The target was a CENP-V/GFA domain-containing protein from Agaricales.

Target sequence: MKSITALACIYHTIKGSPNPTHPHPSKSSPRHPMPHTGSCLCGLTAIELSTTEISQVLCHCVDCRRTSGSAFSGNILVPKKDVRITGPTKEYTSRALSGNMVTRVFCGTCGSAIAHRNEQLFGDTQVVLQTGNLEGFGNVPVGVEIFVKDRWASLPAVDGAVQVEGMLEF

Starting minibinder: QFQKYISFLEMMIKAAEDPEFKSFLEEQLEEVKKGEKSPEKSYREIKKALPEKNYPGLSALMQLFRNYQ

Backbone model:
Amino acid sequence: MKSITALACIYHTIKGSPNPTHPHPSKSSPRHPMPHTGSCLCGLTAIELSTTEISQVLCHCVDCRRTSGSAFSGNILVPKKDVRITGPTKEYTSRALSGNMVTRVFCGTCGSAIAHRNEQLFGDTQVVLQTGNLEGFGNVPVGVEIFVKDRWASLPAVDGAVQVEGMLEF
Amino acid sequence: QFQKYISFLEMMIKAAEDPEFKSFLEEQLEEVKKGEKSPEKSYREIKKALPEKNYPGLSALMQLFRNYQ
Repeated sequence: MKSITALACIYHTIKGSPNPTHPHPSKSSPRHPMPHTGSCLCGLTAIELSTTEISQVLCHCVDCRRTSGSAFSGNILVPKKDVRITGPTKEYTSRALSGNMVTRVFCGTCGSAIAHRNEQLFGDTQVVLQTGNLEGFGNVPVGVEIFVKDRWASLPAVDGAVQVEGMLEF
Repeated sequence: QFQKYISFLEMMIKAAEDPEFKSFLEEQLEEVKKGEKSPEKSYREIKKALPEKNYPGLSALMQLFRNYQ
């Protein structure tokens, strides 16, 4: 919905006065990531994600159900360098059934689950975002489901998604 | 690492439903195991060949593999 009427403002700047307050030429821009934004329930924790390749992973494990309050969590694994999280976050670290230490990030004001990291599985350069907080992710396909051994019996498999009984590992 | 790439390909092969694409992946696996093709070249060829509109799961596996350390 947001209008591009800012172009008219930029046009006036180029035409009448030397005021280079905005990027006018795009010829030497090093990159134009497709930003995704999101927030917690109360709005105080904000998320920006600049990756260009996105698909979701659903996790059906018990820990994800408990931390999301849902039958599963929605997840995307992305480089930390592509993510900016701001606001009043808090962390909780627990040992998963795999033995891995998982640190979960949530909004300290409203409790919304935001992200988690698992350095033993992904290293220290990756983070998982909880996709329920991200705008427009209803249009992002689910590519993988993990811990499908724990899926609730009444829920169907997502068509076209890879089904993994437990943890996804390479 | 070479072994992680082999495991990734085996997972792709197991997930592939289209017989022609599955055969393509099996050829990639053989070539990489024999040292005839590097994992990096194999990955690029699979990405180029992947029928992305029909296989969101295979595309997701490729993205996840790239992001794993």

All structures and effects on binding described here were computed, and none has been tested by experiment.

The first trial changed the binder's leucine 58 to valine, at a site in helix 4 with no stable target contact. Predicted affinity decreased. Val58 made no stable contact either, and although binder Leu61 gained packing against target Phe170, binder Gly57 lost its backbone hydrogen bond to target Gly160. Valine suits helices less well than leucine and may have disturbed the nearby backbone.

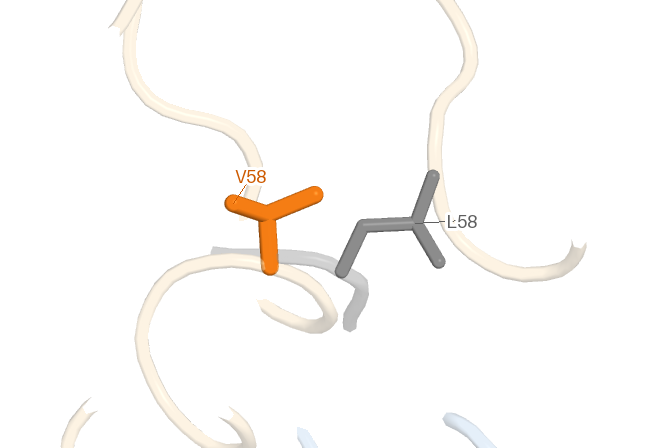
Leucine 58 to valine, with no target residue near enough to draw; close-ups show old side chains in gray, new ones in orange and target residues in blue. Only one of the repeated predictions is pictured each time, with dashes for its possible hydrogen bonds; the discussion ignores those that don't recur across predictions.

Trial 2 changed proline 56 to valine in the same helix, where the proline rested against target Pro141. The mutation was expected to enhance affinity, and the variant became the working design. Val56 touched the same residue, so the contacts did not explain the gain; removing proline's backbone constraint may have helped.

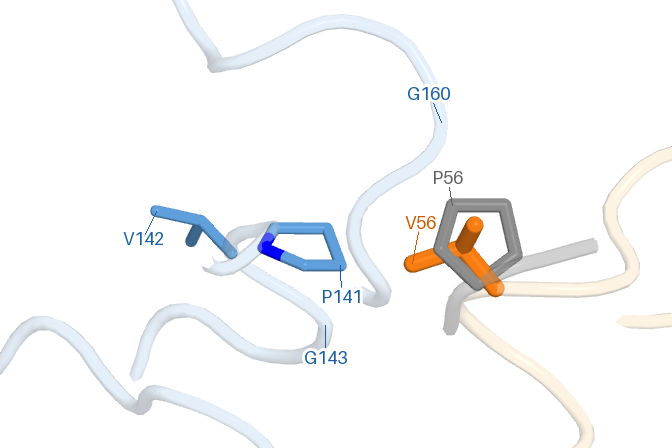
Proline 56 to valine, beside target Pro141, Val142, Gly143 and Gly160.

Trial 3 combined phenylalanine 8 to glutamine with tyrosine 68 to methionine. Phe8, in helix 1, packed against target Phe170. Tyr68, in the binder's terminal loop, touched target Leu77, Leu121, Phe122, Leu168 and Phe170 and hydrogen-bonded to the Leu168 backbone. Predicted affinity fell sharply, and no reliable binding arrangement emerged. Removing two aromatic rings from a hydrophobic patch was the likely cause, though their effects could not be separated.

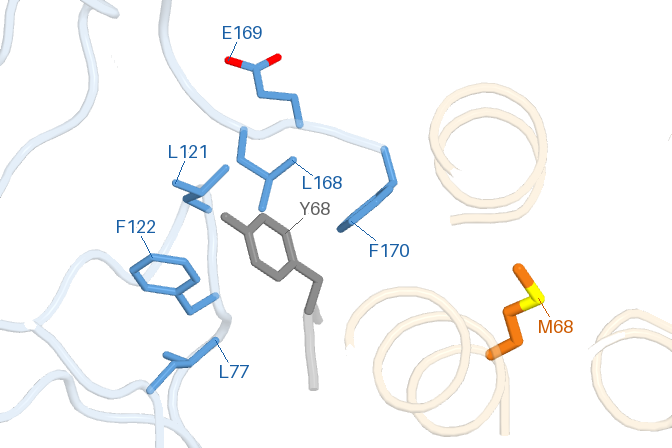
Tyrosine 68 to methionine, overlaid on the earlier pose near target Leu77, Leu121, Phe122, Leu168 and Phe170.

In trial 4, leucine 61 to glutamine altered a helix 4 residue that lay against target Val162. This was expected to reduce affinity greatly. The binder could not be placed with confidence, plausibly because a polar amide pays to shed water against a nonpolar surface.

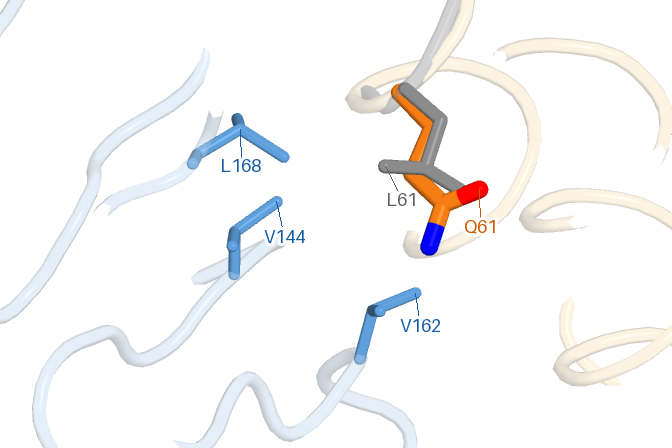
Leucine 61 to glutamine, overlaid on the earlier pose near target Val144, Val162 and Leu168.

Trial 5 changed tyrosine 68 to asparagine, replacing the ring that spanned five hydrophobic target residues. Predicted affinity decreased. Asn68 only grazed target Phe170, the hydrogen bond to Leu168 disappeared, and binder Leu64 lost its own contact with Phe170. Asparagine was probably too short and polar to cover the patch.

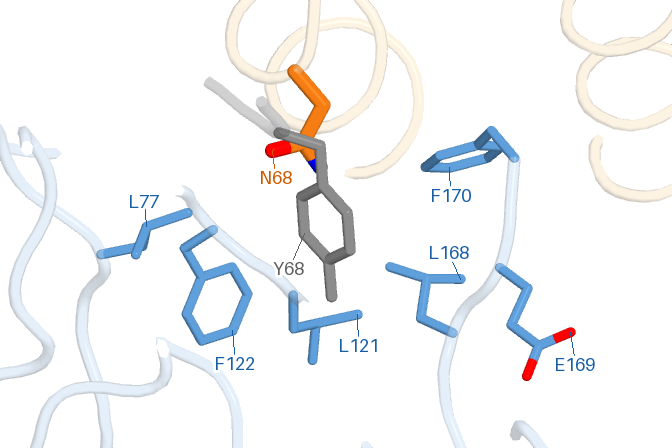
Tyrosine 68 to asparagine, with target Leu77, Leu121, Phe122, Leu168 and Phe170.

Trial 6 changed asparagine 67 to leucine in helix 4, where the asparagine packed against target Leu77. Predicted affinity increased, and the mutation joined Val56 in the working design. Leu67 kept that contact and also reached target Pro79 and Gln126, suggesting that this largely nonpolar site suited a hydrocarbon side chain better than an amide.

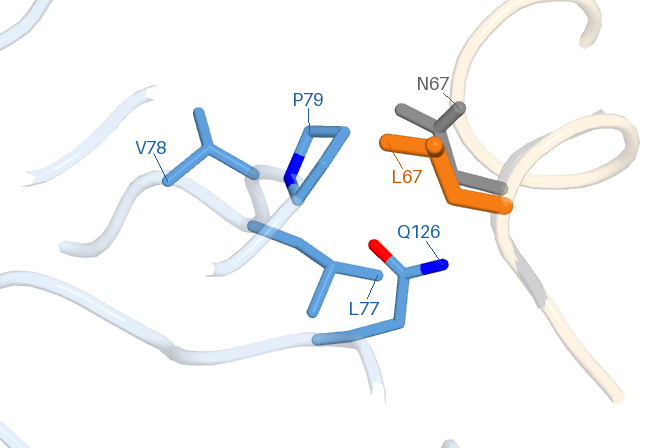
Asparagine 67 to leucine, with target Leu77, Val78, Pro79 and Gln126.

Trial 7 paired phenylalanine 8 to tryptophan with glutamine 69 to tyrosine. Phe8 lay against target Phe170, while the terminal Gln69 just brushed target Gln126. A large decrease in affinity was predicted. Trp8 still met Phe170, but Tyr69 found no lasting partner. Binder Phe65, Leu67 and Tyr68 lost contact with target Phe170, Gln126 and Leu168, respectively. Either larger ring could have unsettled this packing.

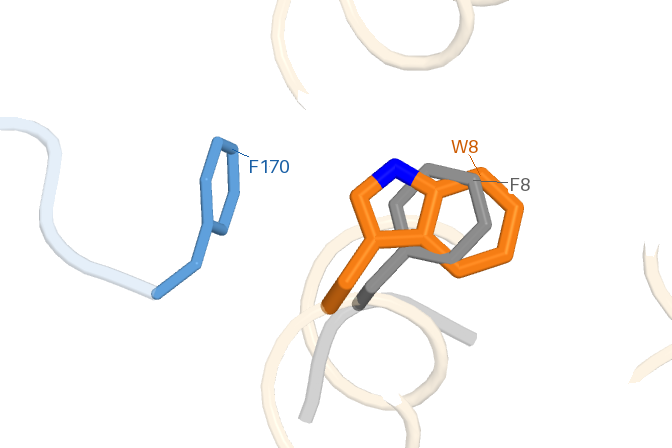
Phenylalanine 8 to tryptophan, beside target Phe170.

Trial 8 changed valine 56 to alanine at the contact with target Pro141. Predicted affinity was essentially unchanged, and valine was retained. Ala56 still touched Pro141, so valine's extra carbons apparently added little, consistent with the earlier gain having come from the removal of proline.

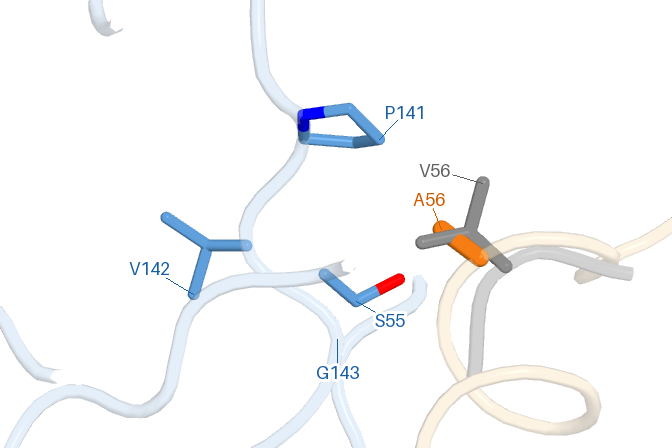
Valine 56 to alanine, with target Ser55, Pro141, Val142 and Gly143.

In trial 9, leucine 64 to aspartate replaced a helix 4 side chain that packed against target Leu77, Leu168 and Phe170. The change was expected to reduce affinity severely, and modeling gave no dependable complex. A charged carboxylate would probably lose its water here without finding a compensating partner.

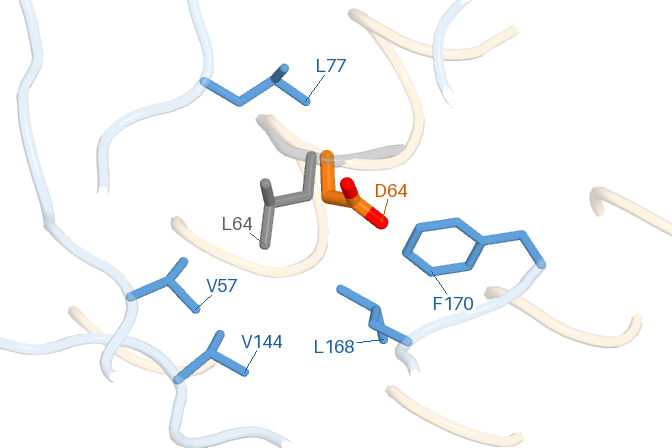
Leucine 64 to aspartate, overlaid on the earlier pose near target Val57, Leu77, Val144, Leu168 and Phe170.

Trial 10 introduced phenylalanine 8 to arginine and tyrosine 68 to leucine. Both original rings touched target Phe170, and Tyr68 also covered the neighboring hydrophobic patch. Predicted affinity dropped steeply, leaving the binder's placement uncertain. Arginine brought charge to a nonpolar contact, and leucine lacked tyrosine's reach and hydroxyl; either or both could have been responsible.

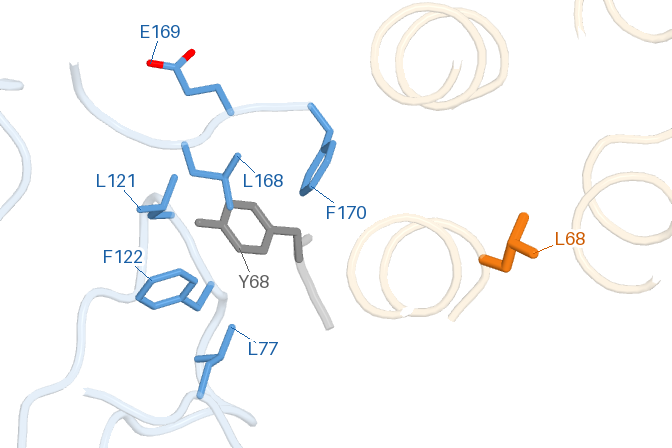
Tyrosine 68 to leucine, overlaid on the earlier pose near target Leu77, Leu121, Phe122, Leu168 and Phe170.

Trial 11 combined leucine 67 to valine with tyrosine 68 to histidine. Leu67 touched target Leu77, Pro79 and Gln126, next to the broad contact made by Tyr68. Together the mutations were expected to reduce affinity. The binder shifted, Val67 no longer reached Pro79, and His68 kept only target Phe122 and Phe170, without the hydrogen bond. The smaller pair probably covered too little of the surface.

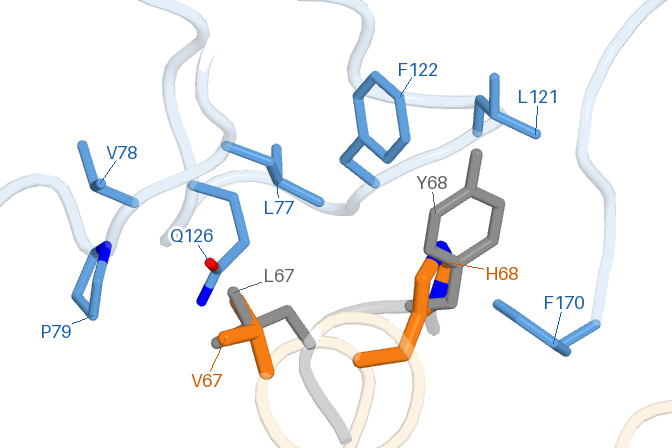
Leucine 67 to valine and tyrosine 68 to histidine, with target Leu77, Pro79, Leu121, Phe122, Gln126 and Phe170.

Trial 12 changed leucine 61 to asparagine, opposite target Val162. Predicted affinity decreased greatly, and no convincing bound pose was found. Amides of two different lengths had now given the same result, pointing to a need for hydrophobic character here.

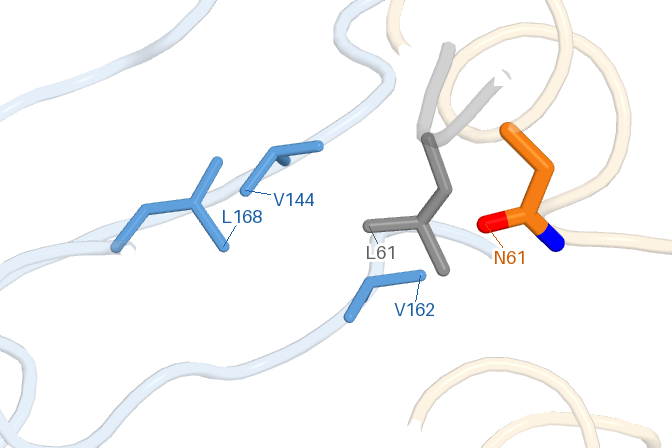
Leucine 61 to asparagine, overlaid on the earlier pose near target Val144, Val162 and Leu168.

In trial 13, phenylalanine 8 to tyrosine added a hydroxyl to the ring resting on target Phe170. This was expected to reduce affinity sharply, and the complex could not be modeled reliably. Aromatic character alone was evidently insufficient. The site may have had little room for extra bulk or polarity, whether at the interface or within the binder's own fold.

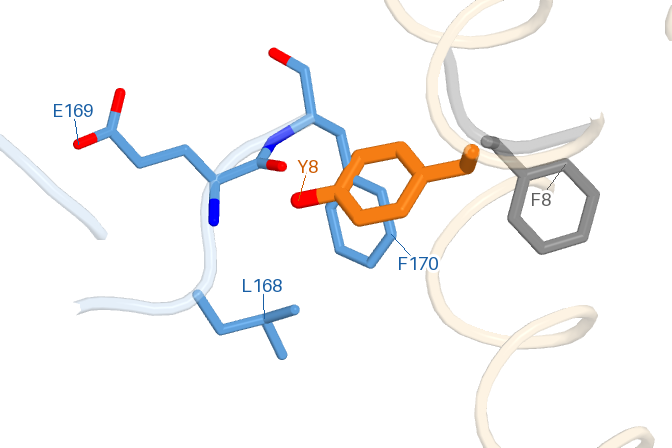
Phenylalanine 8 to tyrosine, overlaid on the earlier pose near target Leu168, Glu169 and Phe170.

Trial 14 joined glycine 57 to alanine with tyrosine 68 to phenylalanine. Gly57, in helix 4, lightly touched target Gly143, Gly160 and Val162, while Tyr68 supplied packing and its hydrogen bond to target Leu168. Predicted affinity fell substantially. The binder moved, Ala57 made only glancing contacts, and Phe68 had no stable partner. Binder Arg66 gained packing with target Leu77 and a hydrogen bond to Gln126, but binder Leu64 and Leu67 lost Leu77, and Phe8 lost Phe170. The added methyl, the missing hydroxyl or both may have displaced the binder.

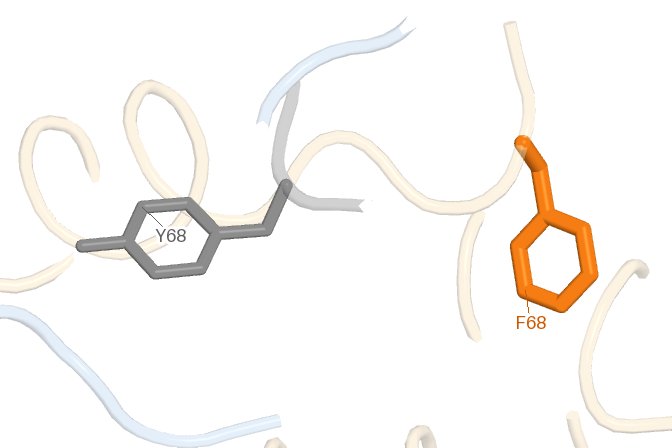
Tyrosine 68 to phenylalanine, with the earlier binder overlaid on the new pose and no target residue near enough to draw.

Trial 15 brought together methionine 11 to tyrosine and glutamine 63 to arginine. Met11, in helix 1, packed against target Leu168 and Phe170; Gln63, in helix 4, hydrogen-bonded to target Glu53. Predicted affinity increased, and both mutations entered the working design. Tyr11 kept methionine's contacts, added target Val164 and hydrogen-bonded to the Glu169 backbone. Arg63 bonded to the backbones of target Glu53 and Leu77, and binder Leu61 gained contact with target Leu168. Broader packing and additional backbone bonds probably helped, but neither mutation was tried alone.

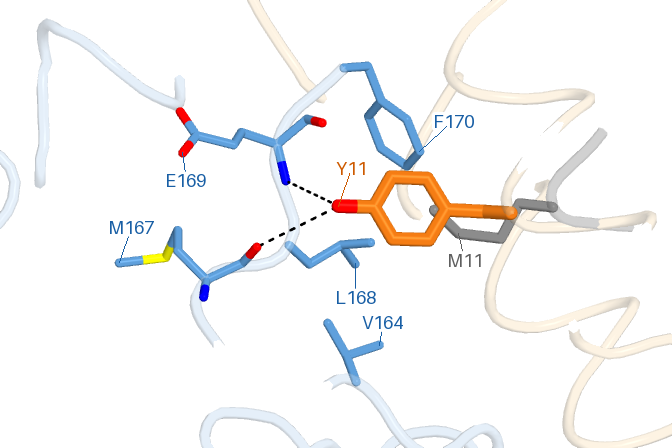
Methionine 11 to tyrosine, with target Val164, Met167, Leu168, Glu169 and Phe170.

Trial 16 changed serine 23 to alanine in helix 2, where the serine had no persistent target contact. Predicted affinity stayed about the same, and serine was kept. Ala23 likewise lay outside the interface, which probably explained the lack of effect.

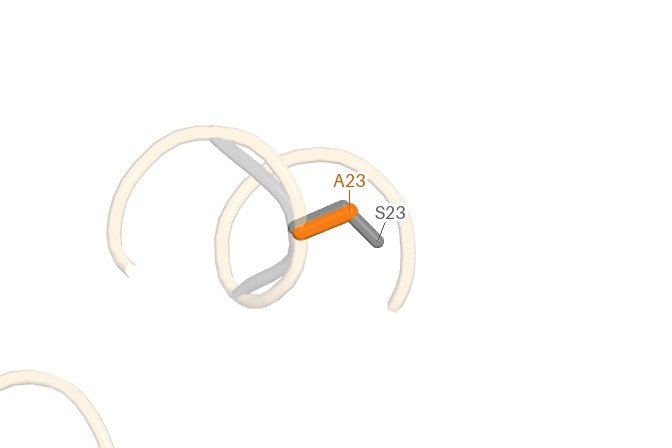
Serine 23 to alanine, with no target residue near enough to draw.

The best design was therefore that of trial 15, carrying proline 56 to valine, asparagine 67 to leucine, methionine 11 to tyrosine and glutamine 63 to arginine. Its interface was modeled with confidence, and its predicted affinity was far above that of the starting binder.

Final minibinder: QFQKYISFLEYMIKAAEDPEFKSFLEEQLEEVKKGEKSPEKSYREIKKALPEKNYVGLSALMRLFRLYQ

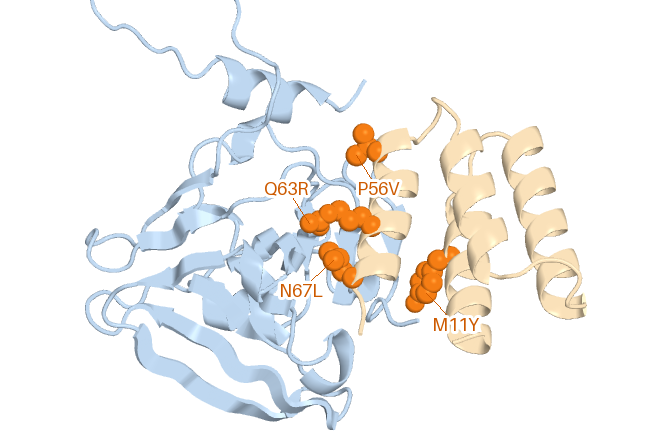
The final complex, with the target in pale blue, the binder in pale orange and side chains that differ from the start as orange spheres.

The predictions favored a binder that covered the target's hydrophobic surface around Leu77, Leu121, Phe122, Val162, Leu168 and Phe170. On the binder, this meant phenylalanine at 8, leucines at 61, 64 and 67, and tyrosine at 68, which combined broad packing with a backbone hydrogen bond. Tyrosine at 11 and arginine at 63, both able to bond to the target backbone, were favored as a pair. Position 56 accepted valine or alanine about equally. The predictions argued against amides at 61, a negative charge at 64, even an added hydroxyl at 8, and smaller side chains at 68. They also favored keeping leucine over valine at 58, although it made no stable contact with the target.